The target is a SnoaL-like domain-containing protein from Actinomycetes, and the sequence used here may be one domain of it. The binding site spans strands and loops along with part of a helix, and mixes charged side chains with nonpolar ones.

Target sequence: MTVEDLTLLRYYAAVDANDYTAALALVSPDIEFSIVLPDRTIRGSDRDGISDYLNGRGEANRRHTPLRTGRDGDLEFVYGAVIENDTVTTGHFLAAARIDTDGRLAGYQVVFEPQPVLLPKETDGE

The binder is a nanobody, a single antibody domain with three variable loops, CDR1, CDR2 and CDR3. Residues are numbered sequentially along each chain, not by an antibody scheme.

Starting nanobody: EVQLVESGGGVVQPGGSLRLSCVASRINFSYYTMAWYRQTPGNQRDWLATILADGSTHYADSVKGRFTVSRDNAKNTVYLQMNSLRPEDTALYYCRDSVYDYWGQGTLVTVSS

The two are predicted to dock like this:
């Protein structure tokens, strides 16, 4: 149940549903963010930057599946898999966010990497 | 910004083969997960195959055993080898980058007798 309480997880659920209005409602207007991809980093200092990133990527069959989560005060942490087309793990993400007093992402860092995989491969027991 | 350019489409008889290529403009191609999709008019794009940065491959059930995805990182190119082609394989074929979500312009494959 604590996994479902994280603002980061609600944000990813909205993103995965391609509901960018709901996703942006969870983002502070003055968010500071860094999105680190394999050969480029995207940074911004307002919610419009997140909006541009989301809309620039367009719709996809993609899920952010949490594998490990944590919270320490106003910081949330998620390590998870990115799943495309229901079956293909394309890589993993490591995210941290500071949640403001309005319950919104005020600081956000995420790294996506195709490799390495930090957790042992699951057996058929899923 | 990444540009993806597909080529190799054309007209082929049923049972024939074609090899599609997708050239990316980015130097760090070895970090990219690449995928092939196809689309017929009025329909959504169908996922066909994915090749991860480490070279591992995944296929949609509809093309397993007939299509093979591969990559040549030195040439910034991903390939789709299509064998045993059928009329229902007629479509516009796209490559796509699953890291940044760039799409190519597409290359047309027509399978007709």

All structures here are computer models, and every effect on binding is predicted from them rather than measured.

At the start, CDR1 lies against the target's Pro38, Asp39 and Thr90, while CDR2 and the framework meet its Asn85 and Val88. CDR3 reaches the target's Leu37 to Arg40 stretch, Phe112, and a charged cluster of Arg57, Arg62 and Glu84. Each trial mutates the best design so far, called the template, and is compared with it. Mutations are always in the binder.

## Trial 1

What happens with Asp54→Gly + Tyr100→Phe, in CDR2 and CDR3?

Result: Predicted affinity is far lower, and the starting design remains the template. Asp54 only grazes the target's Gln115, but Tyr100 rests against its Leu37, Asp39 and Arg40, hydrogen bonding to Asp39 and the nearby backbone. Phenylalanine lacks the tyrosine hydroxyl, a plausible cost. However, the variant cannot be placed reliably, and the two mutations cannot be separated.

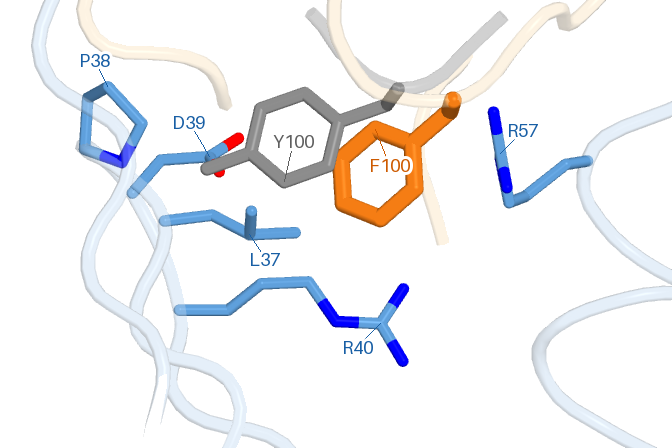
Tyr100→Phe near the target's Leu37, Asp39 and Arg40, with the old side chain gray, the new one orange and target residues blue. Each close-up shows one of several predicted models, with close polar atoms joined by dashes; the text counts only contacts that most of the models share.

## Trial 2

How does the binder fare with Tyr32→Ser + Asp54→Thr, in CDR1 and CDR2?

Result: The modelled interaction gets weaker, so neither is kept. Thr54 settles against the target's Gln115, but little Ser32 has no lasting contact where tyrosine leaned on the target's Asp39. That loss may outweigh the gain.

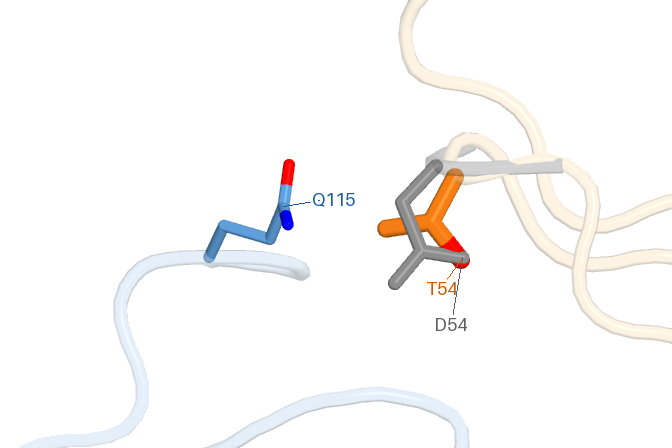
Asp54→Thr beside the target's Gln115.

## Trial 3

What does Tyr31→Leu do in CDR1?

Result: Predicted affinity increases, and this becomes the template. Both side chains lie against the target's Pro38. Leucine's nonpolar branch may suit the proline ring better, though the unchanged contact does not itself explain the gain. In the new template, the binder's Tyr32 and the backbone of its Asn28 hydrogen bond to the target's Asp39.

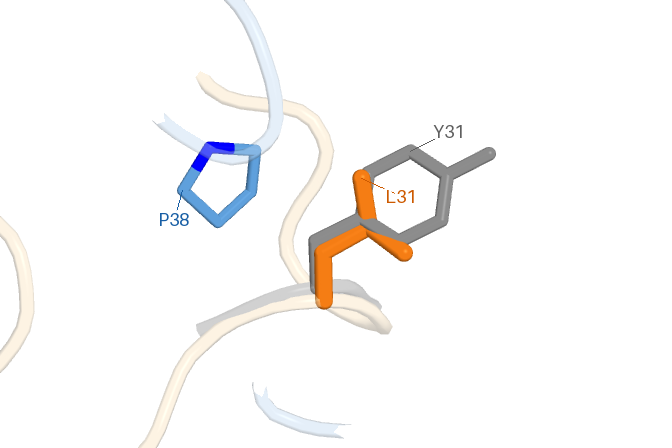
Tyr31→Leu beside the target's Pro38.

## Trial 4

How do Arg96→Glu + Asp101→Met affect CDR3?

Result: The pair is predicted to weaken binding greatly and is discarded. In the template, Arg96 forms a salt bridge with the target's Glu84, and Asp101 forms one with its Arg62, although each also sits near a like charge. Reversing one charge and removing the other probably undoes this pairing, but the variant's position is too uncertain to tell.

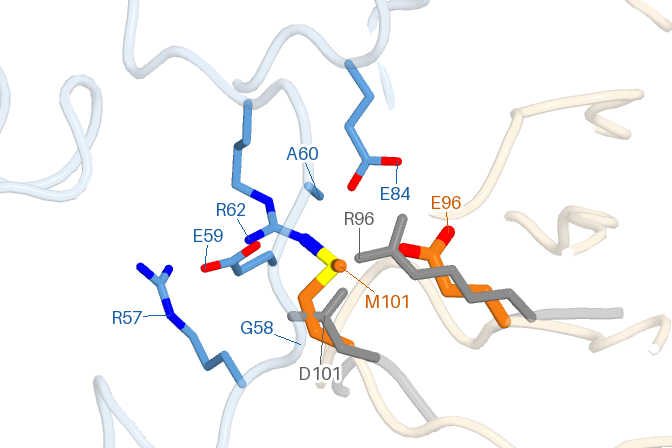
Arg96→Glu + Asp101→Met near the target's Arg57, Arg62 and Glu84.

## Trial 5

What follows from Thr33→Leu + Thr50→Phe, in CDR1 and CDR2?

Result: Predicted affinity drops steeply, leaving the template as it is. Thr33 touches the target's Thr90, and Thr50 its Val88. Both replacements are bulkier and might crowd this strand, though no dependable model of the complex emerges to show it.

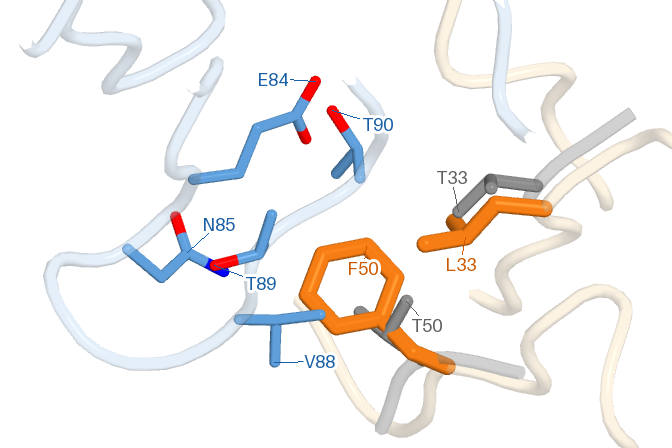
Thr33→Leu + Thr50→Phe near the target's Val88 and Thr90.

## Trial 6

Within CDR1, what is the effect of Tyr32→Asn + Thr33→Tyr?

Result: The modelled interaction gets much weaker, and both are dropped. Tyr33 hydrogen bonds to the target's Glu84 and Thr90 and reaches its Phe112. But Asn32 merely brushes the target's Pro38 and Asp39, giving up the hydrogen bond to Asp39, and the binder's Tyr100 loses its bond to the target's Arg40 backbone. New contacts in one place need not repay losses in another.

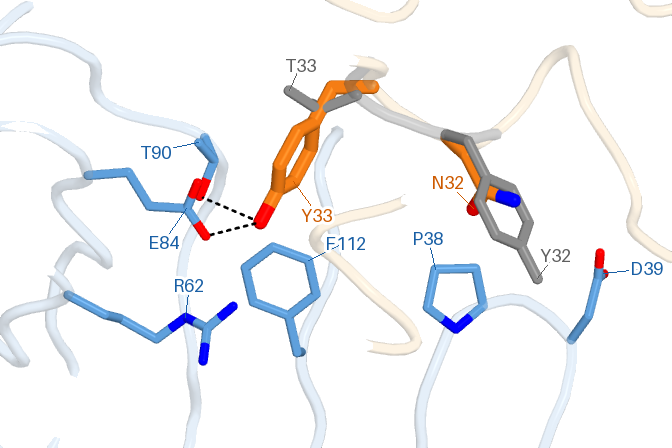
Tyr32→Asn + Thr33→Tyr among the target's Asp39, Glu84, Thr90 and Phe112.

## Trial 7

Where do Leu31→Ile + Asp54→Phe, in CDR1 and CDR2, take the design?

Result: Predicted affinity is lower, and the template stays. Ile31 touches the target's Asp39 as well as Pro38, and Phe54 lies against its Gln115. Meanwhile the binder's Asn28 loses its backbone bond to Asp39, and Thr33 leaves the target's Thr90. This suggests a shift of CDR1, which either mutation could cause.

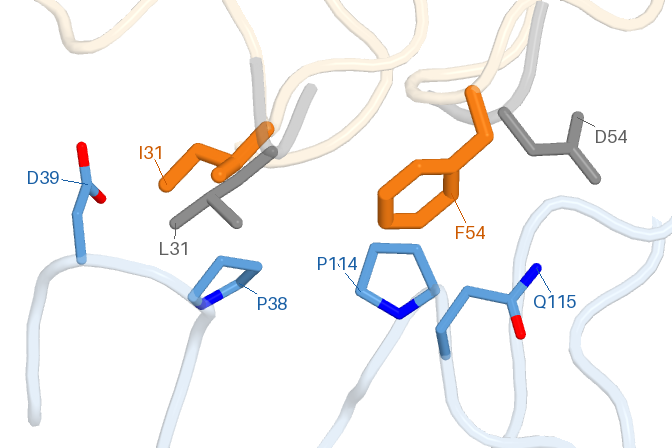
Leu31→Ile + Asp54→Phe with the target's Pro38, Asp39 and Gln115.

## Trial 8

What comes of Arg96→Tyr + Asp101→Glu in CDR3?

Result: Predicted affinity decreases sharply, so the pair is set aside. Tyrosine cannot replace the salt bridge from Arg96 to the target's Glu84. Glutamate keeps the charge that Asp101 offers the target's Arg62, but on a longer arm. With no trustworthy arrangement of the complex, either could be responsible.

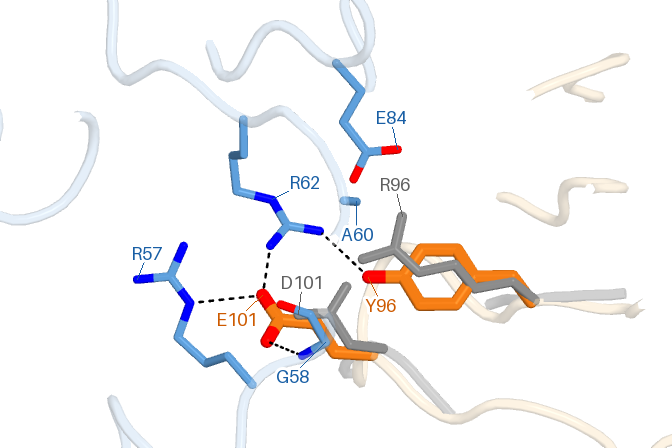
Arg96→Tyr + Asp101→Glu near the target's Arg57, Arg62 and Glu84.

## Trial 9

How does Tyr100→Gln play out in CDR3?

Result: This mutation is predicted to weaken binding considerably and is not kept. Gln100 still touches the target's Leu37 and hydrogen bonds to Asp39. It loses tyrosine's close fit against Asp39 and Arg40 and the bonds to their backbone, which suggests that these contacts matter.

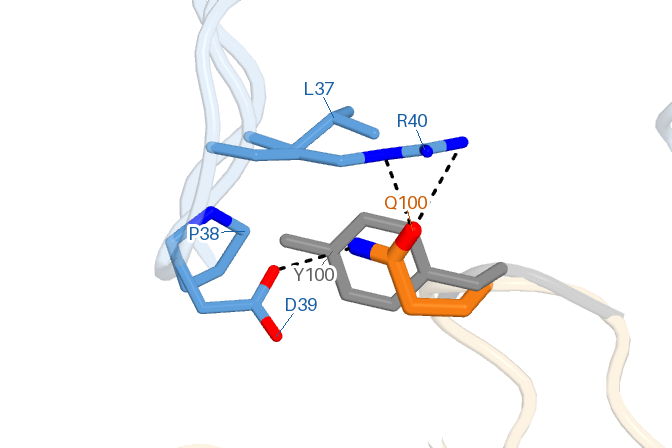
Tyr100→Gln beside the target's Leu37, Asp39 and Arg40.

## Trial 10

What difference does Tyr32→Phe make in CDR1?

Result: The modelled interaction gets weaker, and Tyr32 stays. The phenyl ring rests against the target's Pro38 and Asp39 but has no hydroxyl to bond with Asp39. The binder's Asn28 also loses its bond to Asp39, and Tyr100 its bond to the target's Arg40 backbone. A new salt bridge from the binder's Arg26 to Asp39 does not compensate, so a hydrogen bond from position 32 appears valuable.

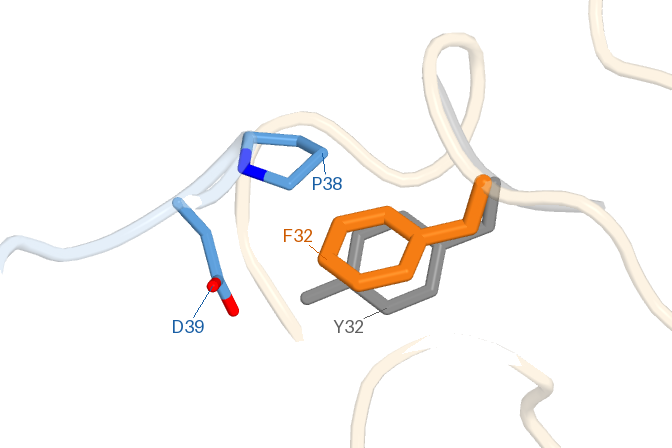
Tyr32→Phe beside the target's Pro38 and Asp39.

## Trial 11

What happens with Asn28→Asp + Asp101→Asn, in CDR1 and CDR3?

Result: Predicted affinity is much lower, and neither carries forward. Shapes hardly change, but Asp28 puts a negative charge where the binder's backbone bonds to the target's acidic Asp39, and Asn101 removes the charge paired with its Arg62. Both could hurt, though the modelled placement is too doubtful to confirm either.

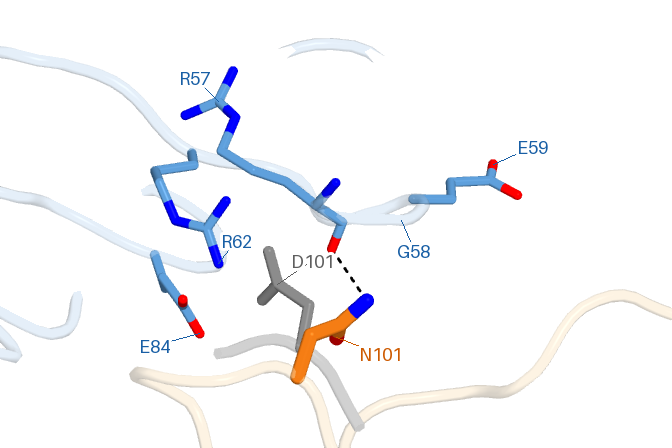
Asp101→Asn near the target's Arg57, Arg62 and Glu84.

## Trial 12

How does the design respond to Tyr100→Asn in CDR3?

Result: Predicted affinity is about the same, and the template keeps Tyr100. Asn100 stays against the target's Asp39 and bonds to its backbone, while its own backbone bonds to Arg40. The binder's Val99 and Tyr102 gain contact with the target's Pro114 and Arg40 respectively, though Leu31 leaves Pro38. Unlike glutamine, asparagine keeps a hold on the target's backbone, which may be why the ring can be spared.

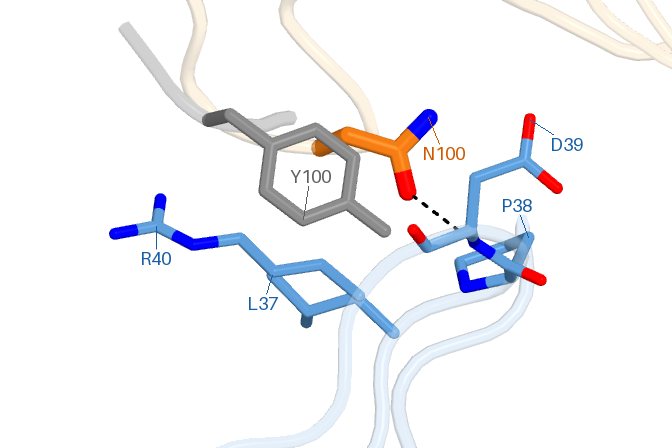
Tyr100→Asn beside the target's Leu37, Asp39 and Arg40.

## Trial 13

What do Tyr100→Ala + Asp101→Phe do in CDR3?

Result: The modelled interaction gets far weaker, so the template stands. Alanine's side chain cannot hydrogen bond to the target's Asp39 or the neighbouring backbone, and phenylalanine cannot form a salt bridge with its Arg62. These losses are a likely cause, but the variant has no reliable bound position.

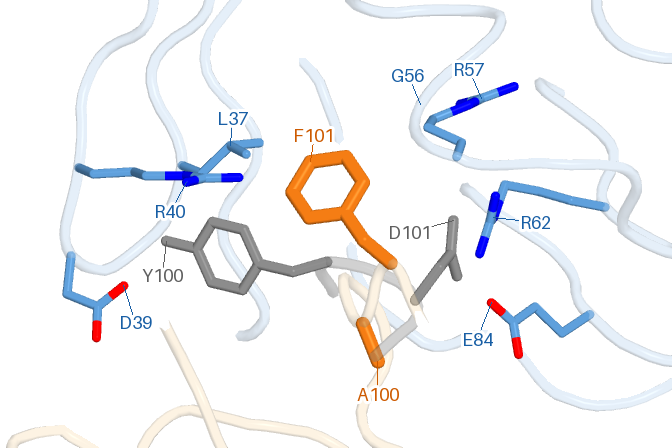
Tyr100→Ala + Asp101→Phe, laid onto the template's pose, near the target's Asp39, Arg40, Arg57 and Arg62.

## Trial 14

What is the outcome of Asp54→Gln + Arg96→Val, in CDR2 and CDR3?

Result: A large fall in predicted affinity rules the pair out. Asp54 hardly meets the target, whereas Arg96 pairs with its Glu84, which short, nonpolar valine cannot do. That makes position 96 the likelier cause, although it is not tested alone here and the model cannot settle on a placement.

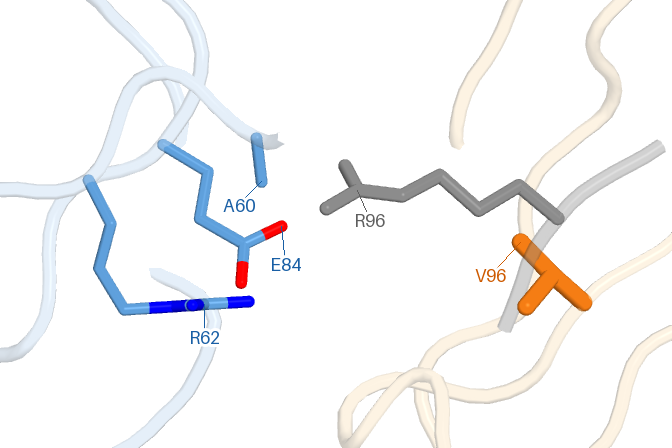
Arg96→Val near the target's Arg62 and Glu84.

## Trial 15

How does CDR1 fare with Tyr32→His + Thr33→Ile?

Result: The pair is predicted to strengthen binding and becomes the template. His32 keeps the hydrogen bond to the target's Asp39. Ile33, branched like threonine but nonpolar, extends from the target's Thr90 to Phe112 and Pro114, a good chemical match. The binder's Ala53 also meets Pro114, and its Ser98 gains backbone bonds to the target's Arg57 and Arg62. These gains seem to offset Tyr100 losing its bonds to the target's backbone, but neither mutation can be credited alone.

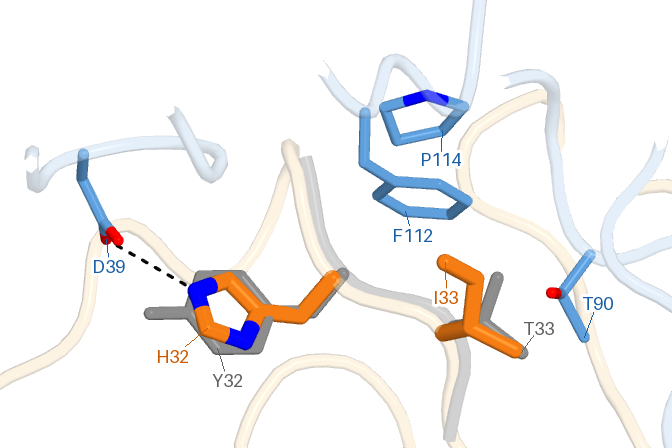
Tyr32→His + Thr33→Ile with the target's Asp39, Thr90, Phe112 and Pro114.

## Trial 16

What does Asn28→Arg bring to CDR1?

Result: Predicted affinity is essentially unchanged, and Asn28 stays. Both residues touch the target's Asp39 and bond to it through their backbone, which may be why the swap matters little. Arginine forms no salt bridge there, and the binder's Tyr100 regains its bond to the target's Arg40 backbone without clear benefit.

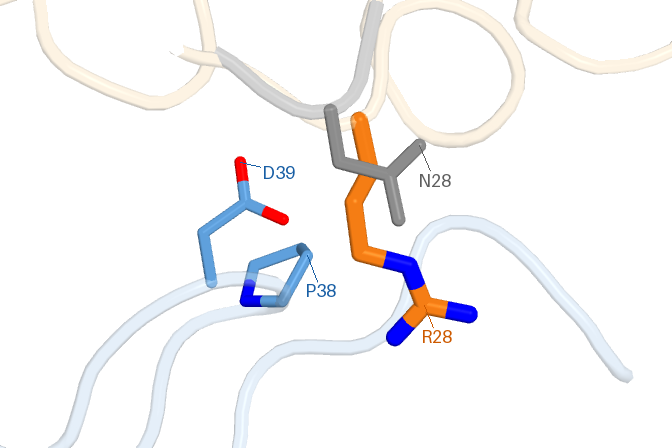
Asn28→Arg beside the target's Pro38 and Asp39.

## Trial 17

What is the effect of Arg96→Asn in CDR3?

Result: Predicted affinity decreases, so Arg96 is retained. Asn96 makes no persistent contact, losing both the salt bridge to the target's Glu84 and the like-charge approach to its Arg62. The binder's Val99 gains contact with the target's Leu37, and Tyr100 a bond to the Arg40 backbone, yet these do not make up the difference. The salt bridge seems worth the nearby repulsion.

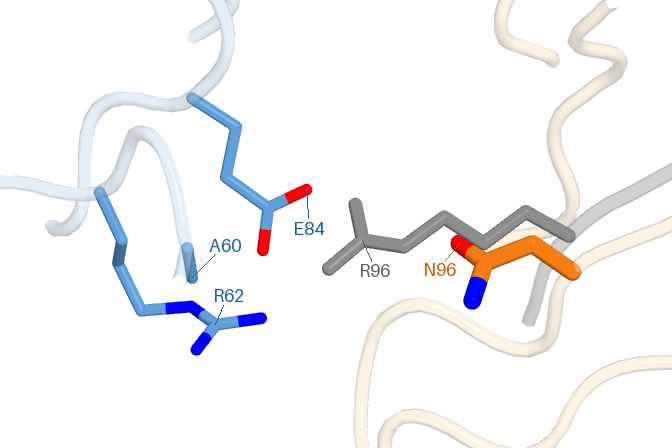
Arg96→Asn near the target's Arg62 and Glu84.

## Trial 18

What follows from Leu52→Pro + Asp54→Asn in CDR2?

Result: Predicted affinity is higher, and both join the template. Pro52 only skims the target's Val88 and Thr89, much as leucine did, and Asn54 still just grazes its Gln115. Farther away, the binder's Tyr100 recovers its bonds to the backbone of the target's Asp39 and Arg40, while Asn28 eases off Asp39 and Ile33 leaves Pro114. Proline may stiffen the loop, but direct contacts do not explain the gain.

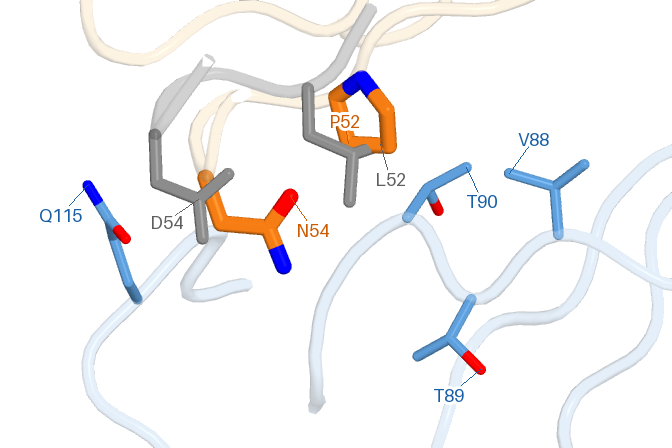
Leu52→Pro + Asp54→Asn near the target's Val88, Thr89 and Gln115.

## The final design

The best design overall carries Tyr31→Leu + Tyr32→His + Thr33→Ile + Leu52→Pro + Asp54→Asn. Its predicted affinity is far higher than that of the starting nanobody, and its interface is modelled with confidence.

Final sequence: EVQLVESGGGVVQPGGSLRLSCVASRINFSLHIMAWYRQTPGNQRDWLATIPANGSTHYADSVKGRFTVSRDNAKNTVYLQMNSLRPEDTALYYCRDSVYDYWGQGTLVTVSS

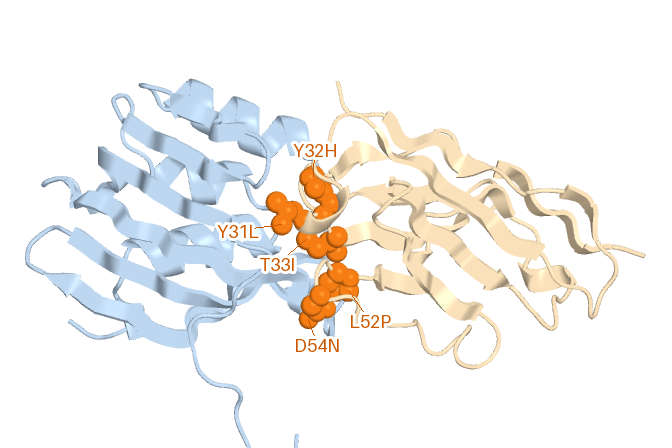
The whole final complex, with the target pale blue, the binder pale orange and the side chains that differ from the start as orange spheres.

Against the target's Pro38 and Asp39, the predictions favor leucine at binder position 31 and a hydrogen-bonding ring at 32, such as histidine or tyrosine. Position 28 bonds through its backbone and accepts asparagine or arginine. At 33, isoleucine suits the target's Thr90 and Phe112, though its benefit is seen only alongside His32.

In CDR3, the predictions favor keeping Arg96 opposite the target's Glu84, and Asp101 opposite its Arg57 and Arg62, although Asp101 is never changed alone. Position 100 appears to need a polar side chain that can reach the target's backbone around Asp39: tyrosine or asparagine serves, while glutamine does not.

The binder's Ser98 and Val99 support CDR3, and its Tyr37, Trp47, Thr50 and His58 cover the target's Asn85 and Val88, but none is tested alone. Pro52 and Asn54 are favored as a pair at the edge of the site. The predictions argue against removing the paired charges, giving up the hydrogen bond at 32, or adding bulk at 33 and 50 together.